Scientist: An arginine sits in the middle of this site, with both helices of a 67-residue minibinder reaching toward it. It belongs to our target, a DinB family protein from Terriglobia.

The target sequence is: MDLTVHFQLLARYNRIANERLYSTCACLNDAEYRKQRPGSFGSIHGLLNHILLGDRRWMGLFEEGQRATPPLGQILYDDFASLRSARVREDARIEAFFSDLDVGFWGRSFPYTNNQGKDYIESAHVACSHLFNHQTHHRGQVHIMLSQAEVAPPALDLHRIINP

The starting binder is: SNIKADFEEMLSIIARLIKRFERKGGGPEELKELIKIITLMVTDFAAQAKTWLEEAKASGETPEEAQ

A model of the two together, with the target as the first chain:
Amino acid sequence: MDLTVHFQLLARYNRIANERLYSTCACLNDAEYRKQRPGSFGSIHGLLNHILLGDRRWMGLFEEGQRATPPLGQILYDDFASLRSARVREDARIEAFFSDLDVGFWGRSFPYTNNQGKDYIESAHVACSHLFNHQTHHRGQVHIMLSQAEVAPPALDLHRIINP
Amino acid sequence: SNIKADFEEMLSIIARLIKRFERKGGGPEELKELIKIITLMVTDFAAQAKTWLEEAKASGETPEEAQ
């Protein structure tokens, strides 16, 4: 299995995982959605915005050669419906990107500057691995916060989503 | 949020998905998946637009205009 096929699988998993997570989050009332809890980015609302922010930064770098450096806690969409719409669009964008990718992409490296002004060069395969690893990491934080809000978290096992 | 920019983004993504399907010569399963993804994007965007309309209606109106 080559890298393109592997990341196509991860992109498909990512879309379905987000569909399940957002469908579960849609069951929250607004107070629980915004409730400050221990952990990164304060709330389910904050975490979901942060995941989207991360994706837009990587996809902007891959497709446009530009990576914005907004505050990592920036709220992109305050209301849930707008954020969900943006999530669905970004997942479709990500899946399309890896579906159209030629094998030459894996030889590329991507220079960028982080929020502290430090310069990096990321190989394509590391950057793409982090794109999906970052989402999985923060989806796990949302998953436990759903339990704390007494909402049953969705099943997010990759092998079951890919081969149900 | 900038609803017009988000709408143009959605249309651009849909166009890319259709062109990809045509290039790859997709079969019935790929078509079914394409329709599912497009339907979801449009449905969720409609909910976003509804929220945007409610926010626009709530902002900047005088009491007499709101009556």

What surrounds that arginine?

Colleague: It is target Arg89, met by Asp6, Glu9, Met10 and Ile13 from the binder's first helix, and by Met41 and Gln48 from its second. All structures here are predicted, and every verdict on binding is computed from them, not measured. Each step makes a mutation in the best design so far, which we call the template.

Scientist: Start with p.Glu55Lys. Which way is affinity predicted to shift?

Colleague: Upward; affinity likely rises. Binder Glu55, on the second helix, holds a negative charge close to target Asp79. Lysine reverses the charge and forms a salt bridge with that aspartate. Binder Asp44 stops touching target Val88, but trading repulsion for attraction seems to outweigh that. Lys55 joins the template.

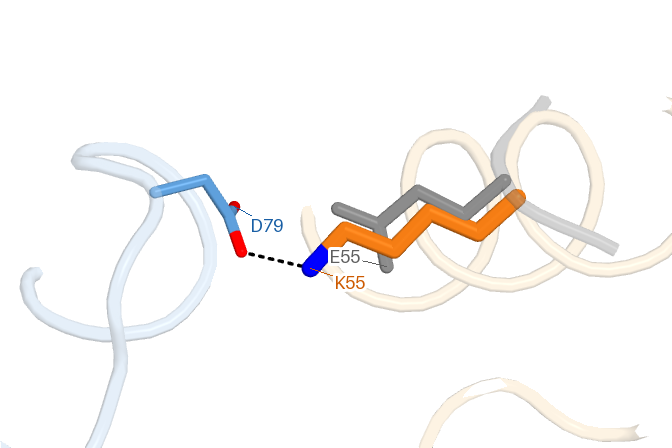
The p.Glu55Lys mutation beside target Asp79, with the old side chain in gray, the new one in orange and the target in blue. The close-ups each come from a single predicted structure, whose polar contacts are dashed; a bond that most other predictions lack is treated as absent in the text.

Scientist: Does p.Ile13Asn make this a better binder in the predictions?

Colleague: No, a far worse one, by the model. Binder Ile13, on the first helix, rests against target Arg89, Ala92 and Arg93. Arginines have charged tips, but their hydrocarbon stems can form a nonpolar surface with a neighboring alanine. A polar amide probably suits that surface poorly, though the variant cannot be placed reliably on the target, so its contacts are unknown. Ile13 stays.

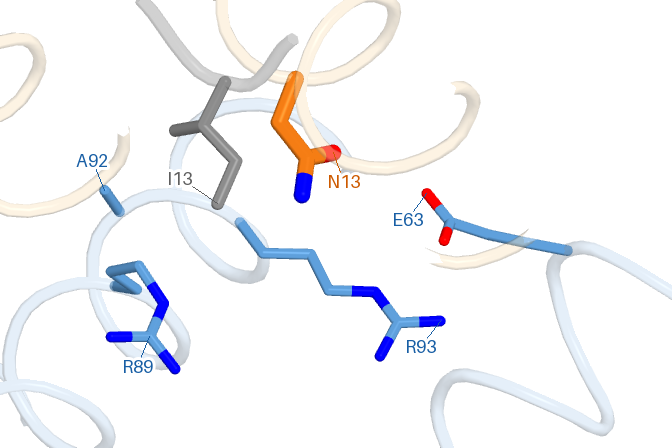
The p.Ile13Asn mutation with target Glu63, Arg89, Ala92 and Arg93.

Scientist: If we make p.Met10Trp, should we expect to lose affinity?

Colleague: Yes, predicted affinity falls sharply. Binder Met10, on the first helix, lies against target Arg89. With tryptophan, no dependable binding arrangement emerges. Methionine is slender and flexible, so my inference is that a broad, rigid indole does not fit beside the arginine. The template keeps Met10.

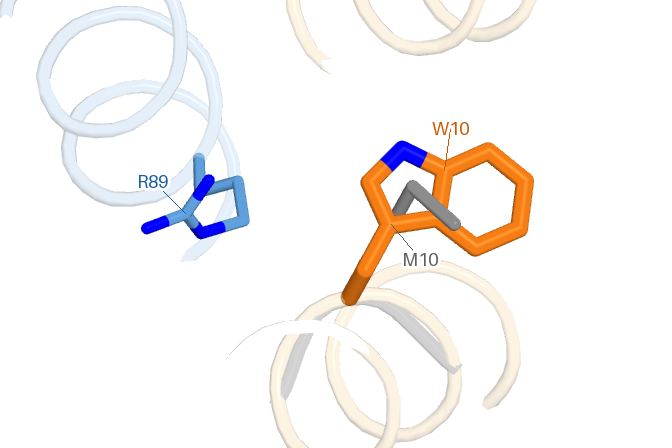
The p.Met10Trp variant overlaid on the template's pose, beside target Arg89.

Scientist: Would the p.Ala47Ile variant be expected to lose grip on the target?

Colleague: No, its modelled grip stays about the same. Binder Ala47, on the second helix, only grazes target Ala81, and isoleucine does no more than that. The extra nonpolar bulk apparently finds little to bury itself against. We stay with Ala47.

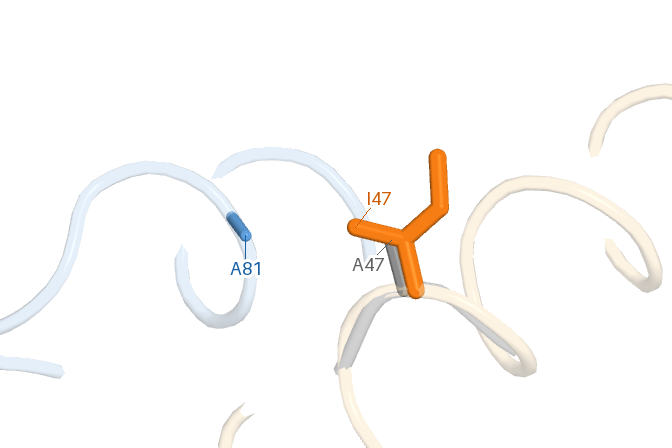
The p.Ala47Ile mutation next to target Ala81.

Scientist: Is p.Ile13Phe predicted to bind more strongly than the template?

Colleague: No, it is predicted to be much weaker. Where isoleucine covers target Arg89, Ala92 and Arg93, phenylalanine leaves the binder without a trustworthy placement. The ring is nonpolar, so hydrophobicity alone seems insufficient. Taken with the asparagine result, this suggests that binder position 13 needs both nonpolar character and a compact shape. Ile13 is retained.

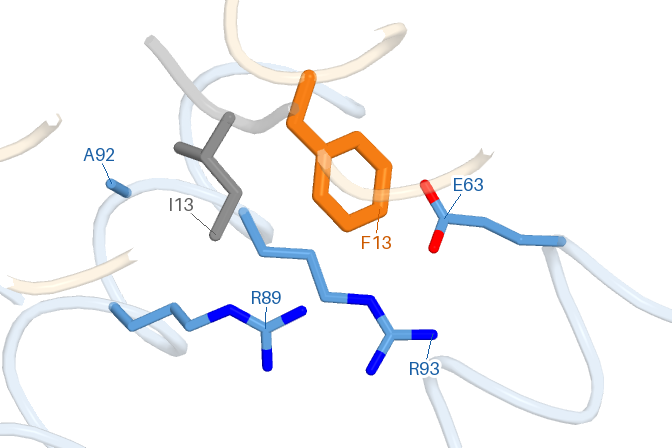
The p.Ile13Phe mutation with target Glu63, Arg89, Ala92 and Arg93.

Scientist: Tighter or looser modelled binding after p.Glu9Tyr?

Colleague: Far looser, as computed. Binder Glu9, on the first helix, forms a salt bridge with target Arg89 while sitting near the like charge of target Glu90. Tyrosine would remove that repulsion, but it also gives up the charge pair and adds a large ring. The resulting complex is too uncertain to read, so either the lost bridge or the bulk could be responsible. Glu9 remains.

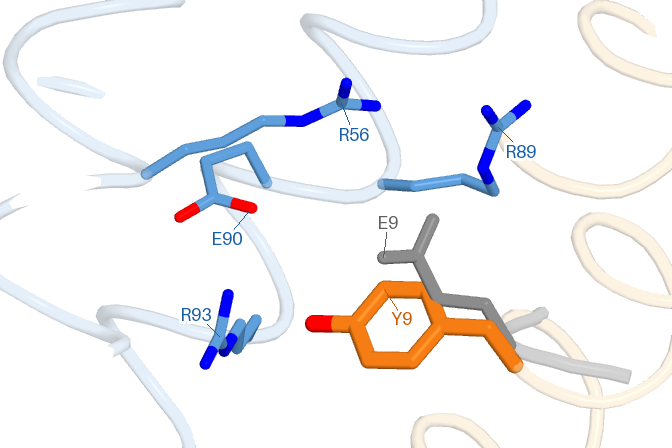
The p.Glu9Tyr variant overlaid on the template's pose, with target Arg56, Arg89, Glu90 and Arg93.

Scientist: Predict the direction in which p.Glu33Arg moves affinity.

Colleague: Downward; affinity likely drops. Binder Glu33, on the second helix, makes a salt bridge with target Arg15. Arginine loses that bridge and ends up near target Arg12, positive against positive. This basic patch appears to prefer an acidic partner, and the template keeps Glu33.

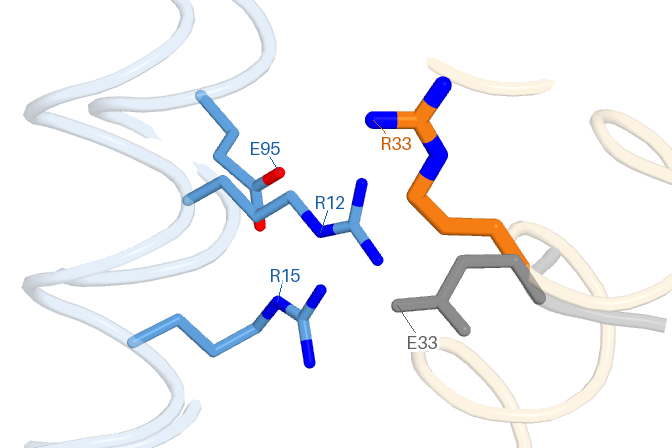
The p.Glu33Arg mutation with target Arg12, Arg15 and Glu95.

Scientist: Does p.Arg20Asn give a better predicted binder?

Colleague: Yes, in the model it does. Binder Arg20, on the first helix, touches target Ser99 and hydrogen bonds to it. Asparagine only brushes target Ala96, Ser99 and Asp100, so the contacts do not explain the gain. A shorter, neutral side chain may be easier to accommodate here, but that is a guess. Asn20 is carried forward with Lys55.

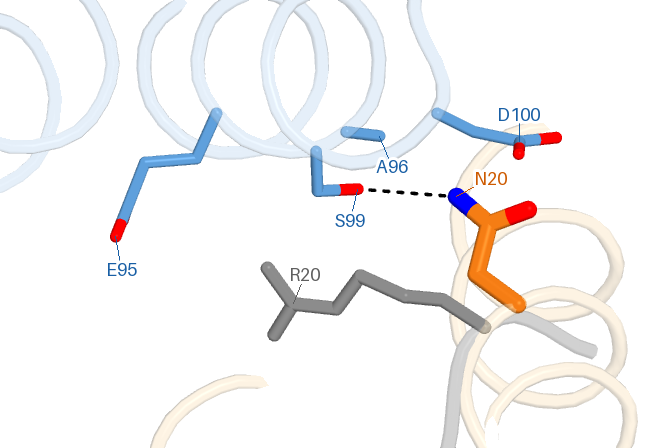
The p.Arg20Asn mutation with target Glu95, Ala96, Ser99 and Asp100.

Scientist: If we make p.Ile37Trp, do we lose predicted affinity?

Colleague: Yes, computed affinity falls. Binder Ile37, on the second helix, leans on target Arg15. Tryptophan keeps that contact, reaches target Asp91, Ala92 and Glu95, and hydrogen bonds to Glu95. Those additions do not account for a loss. Perhaps wedging a large ring among charged residues costs more, in strain or displaced water, than it returns. Ile37 stays.

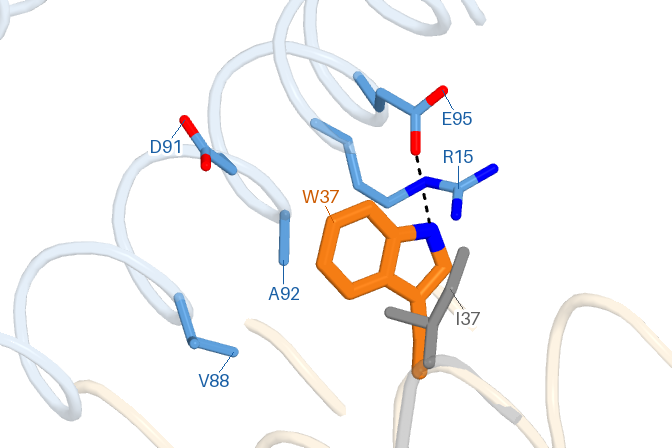
The p.Ile37Trp mutation with target Arg15, Val88, Asp91, Ala92 and Glu95.

Scientist: If the p.Asp44Ala variant were made, would you expect it to lose grip?

Colleague: No, its grip is expected to tighten. Binder Asp44, on the second helix, lies against target Arg84 and Ser85, though the salt bridge it makes with Arg84 in the starting design is absent in the template. Alanine settles against target Ser85 and Val88. A carboxylate is costly to shield from water without a steady partner, so a small, uncharged group plausibly fits better. Ala44 enters the template alongside Asn20 and Lys55.

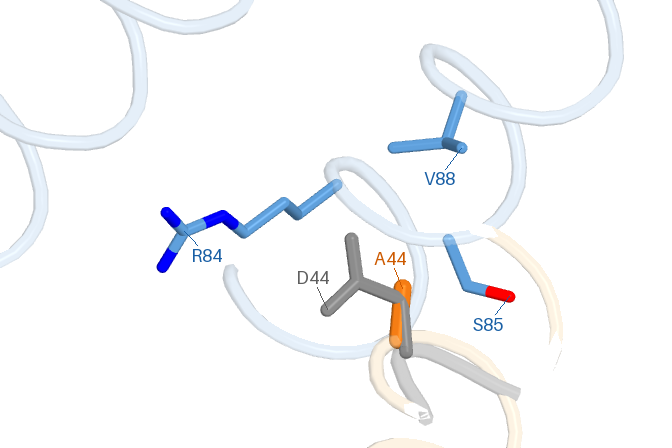
The p.Asp44Ala mutation with target Arg84, Ser85 and Val88.

Scientist: Is p.Gln48Ile a stronger binder than this template, as modelled?

Colleague: No, it is modelled as weaker. Binder Gln48, on the second helix, touches target Ser82 and Ser85 and hydrogen bonds to Ser85 and Arg89. Isoleucine touches both serines and target Ala81, but its side chain cannot hydrogen bond.

Other contacts shift too. Binder Asp6 no longer rests on target Tyr77, nor binder Thr51 on target Asp79, while binder Ile37 reaches target Ala92. Binder Arg16 approaches the like charge of target Arg93, and binder Lys36 moves clear of target Arg15. The lost hydrogen bonds are a likely cause, though these shifts may contribute. We keep Gln48.

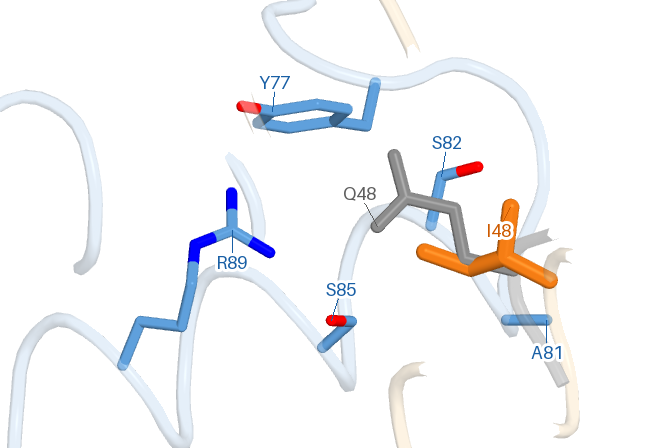
The p.Gln48Ile mutation with target Tyr77, Ala81, Ser82, Ser85 and Arg89.

Scientist: Is predicted binding tighter or looser after p.Met41Leu?

Colleague: Neither, really; the prediction hardly moves. Binder Met41, on the second helix, nestles against target Val88, Arg89 and Ala92, and leucine covers the same residues. Binder Met10 loses touch with target Arg89, and binder Ile13 with target Arg93, at no evident net cost. Either medium-sized nonpolar side chain seems to serve. Without a gain, the template keeps Met41.

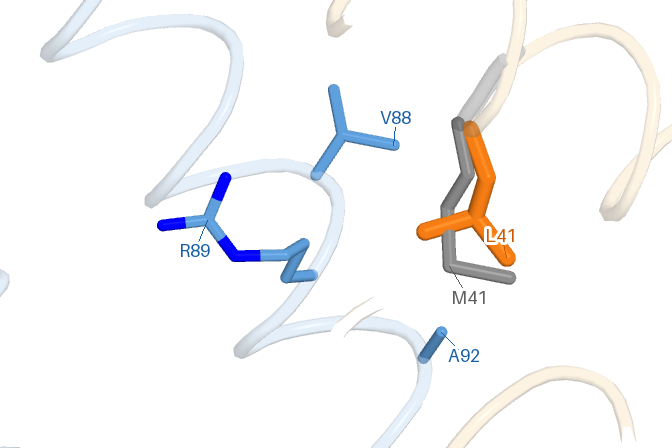
The p.Met41Leu mutation with target Val88, Arg89 and Ala92.

Scientist: Which way should we expect p.Gln48Glu to shift affinity?

Colleague: Neither way; predicted affinity is about unchanged. Like glutamine, glutamate touches target Ser82 and Ser85 and hydrogen bonds to Ser85. Its link to target Arg89 becomes a salt bridge. Set beside the isoleucine result, this suggests that polar bonding matters at binder position 48, while a full charge adds little. Gln48 remains.

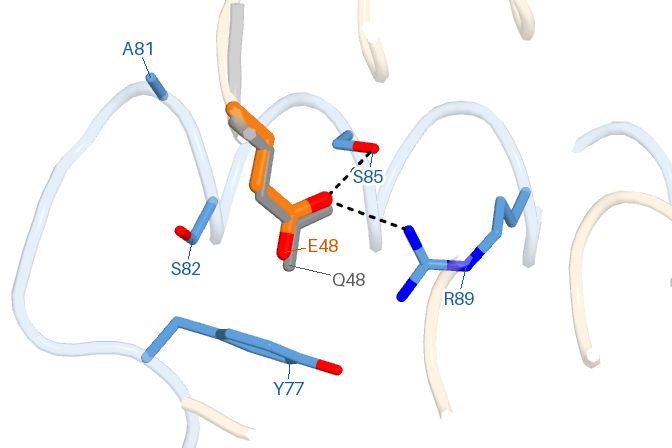
The p.Gln48Glu mutation with target Tyr77, Ala81, Ser82, Ser85 and Arg89.

Scientist: Does p.Lys55Arg improve the binder in the model?

Colleague: No, predicted binding is much the same. Binder Lys55 forms a salt bridge with target Asp79, whereas arginine makes only glancing contact with it. Since the bridge can go without a clear penalty, the earlier gain at this position may owe more to removing glutamate's repulsion than to the bridge itself. Lys55 stays.

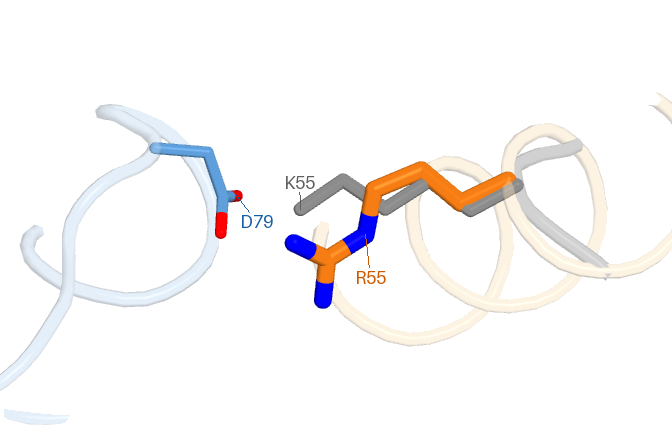
The p.Lys55Arg mutation beside target Asp79.

Scientist: If we make p.Asp6Asn, does it cost us computed affinity?

Colleague: Yes, predicted affinity falls. Binder Asp6, on the first helix, lies against target Tyr77 and Arg89, with a hydrogen bond to the tyrosine and a salt bridge to the arginine. Asparagine still touches Arg89 and hydrogen bonds to it, but loses the bridge and its hold on Tyr77. Binder Gln48 also loses its hydrogen bond to target Arg89, and binder Thr51 parts from target Asp79. Aspartate and asparagine are nearly the same shape, so the charge probably helps organize this network. The template keeps Asp6.

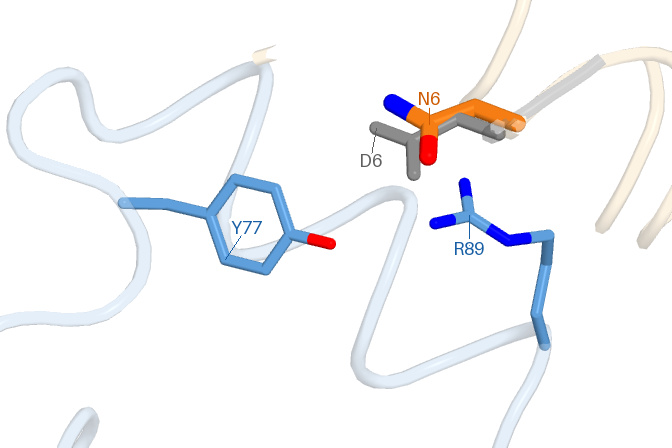
The p.Asp6Asn mutation with target Tyr77 and Arg89.

Scientist: Would the p.Lys24Thr variant lose grip, according to the predictions?

Colleague: No, its expected grip is about the same. In the template, binder Lys24, on the first helix, touches target Ser99 and hydrogen bonds to its backbone. Threonine makes no lasting contact with the target. That bond seems to be worth little, perhaps because water can readily replace it. Lys24 is retained.

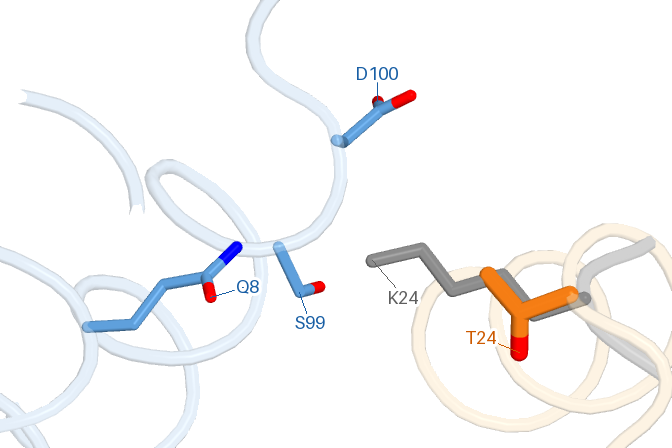
The p.Lys24Thr mutation with target Gln8, Ser99 and Asp100.

Scientist: Is p.Ala44Ser a stronger predicted binder than the template?

Colleague: No, the two are roughly equivalent in the model. Binder Ala44 touches target Ser85 and Val88, and serine keeps only Ser85. Meanwhile binder Leu40 picks up target Val88, and a backbone hydrogen bond appears between binder Phe45 and target Ser85, which may compensate. Alanine and serine both fit the idea that this spot suits something small and uncharged. Ala44 stays.

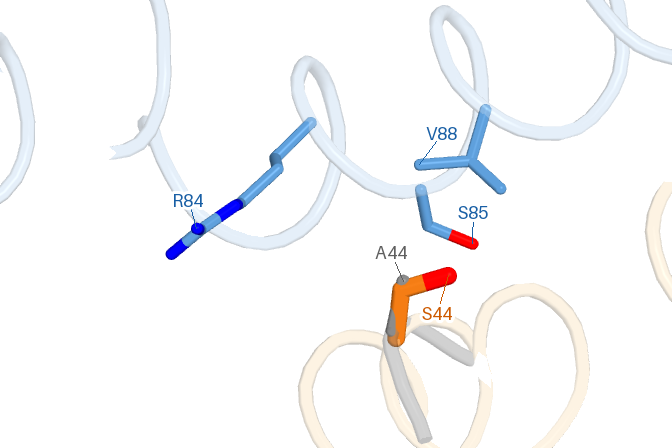
The p.Ala44Ser mutation with target Arg84, Ser85 and Val88.

Scientist: Which design comes out best overall?

Colleague: The one carrying p.Arg20Asn/p.Asp44Ala/p.Glu55Lys. It is predicted to bind far better than the starting design, and its interface is modelled with confidence. In that complex, binder Asn20 hydrogen bonds to the backbone of target Ala96 and rests against target Asp100.

Its sequence is: SNIKADFEEMLSIIARLIKNFERKGGGPEELKELIKIITLMVTAFAAQAKTWLEKAKASGETPEEAQ

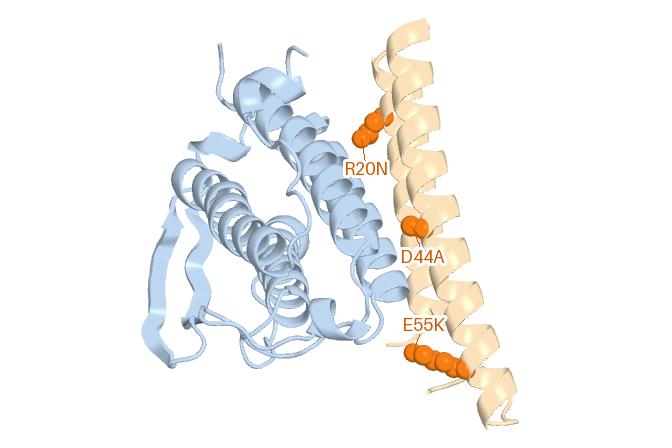
The whole final complex, with the target in pale blue, the binder in pale orange and the side chains changed by p.Arg20Asn/p.Asp44Ala/p.Glu55Lys as orange spheres.

Scientist: So what does this target want from a binder?

Colleague: The predictions favor an interface built around target Arg89. On the binder, that means acidic side chains at positions 6 and 9, and a hydrogen-bonding glutamine or glutamate at 48 that also reaches target Ser85. Beside them belong nonpolar side chains of moderate size: methionine at 10, isoleucine at 13, and methionine or leucine at 41, together covering target Val88, Arg89, Ala92 and Arg93.

Farther out, they favor binder Glu33 and Ile37 against target Arg15, a small neutral residue at binder position 44, asparagine over arginine at 20, and lysine or arginine at 55, facing target Asp79. Binder positions 24 and 47 tolerate the mutations tried.

The predictions argue against large aromatic rings at binder positions 9, 10, 13 and 37, even where a ring adds contacts. They also disfavor a neutral amide at 6 or 13, a nonpolar side chain at 48, aspartate at 44, and charges at 33 or 55 that match those of the target residues nearby.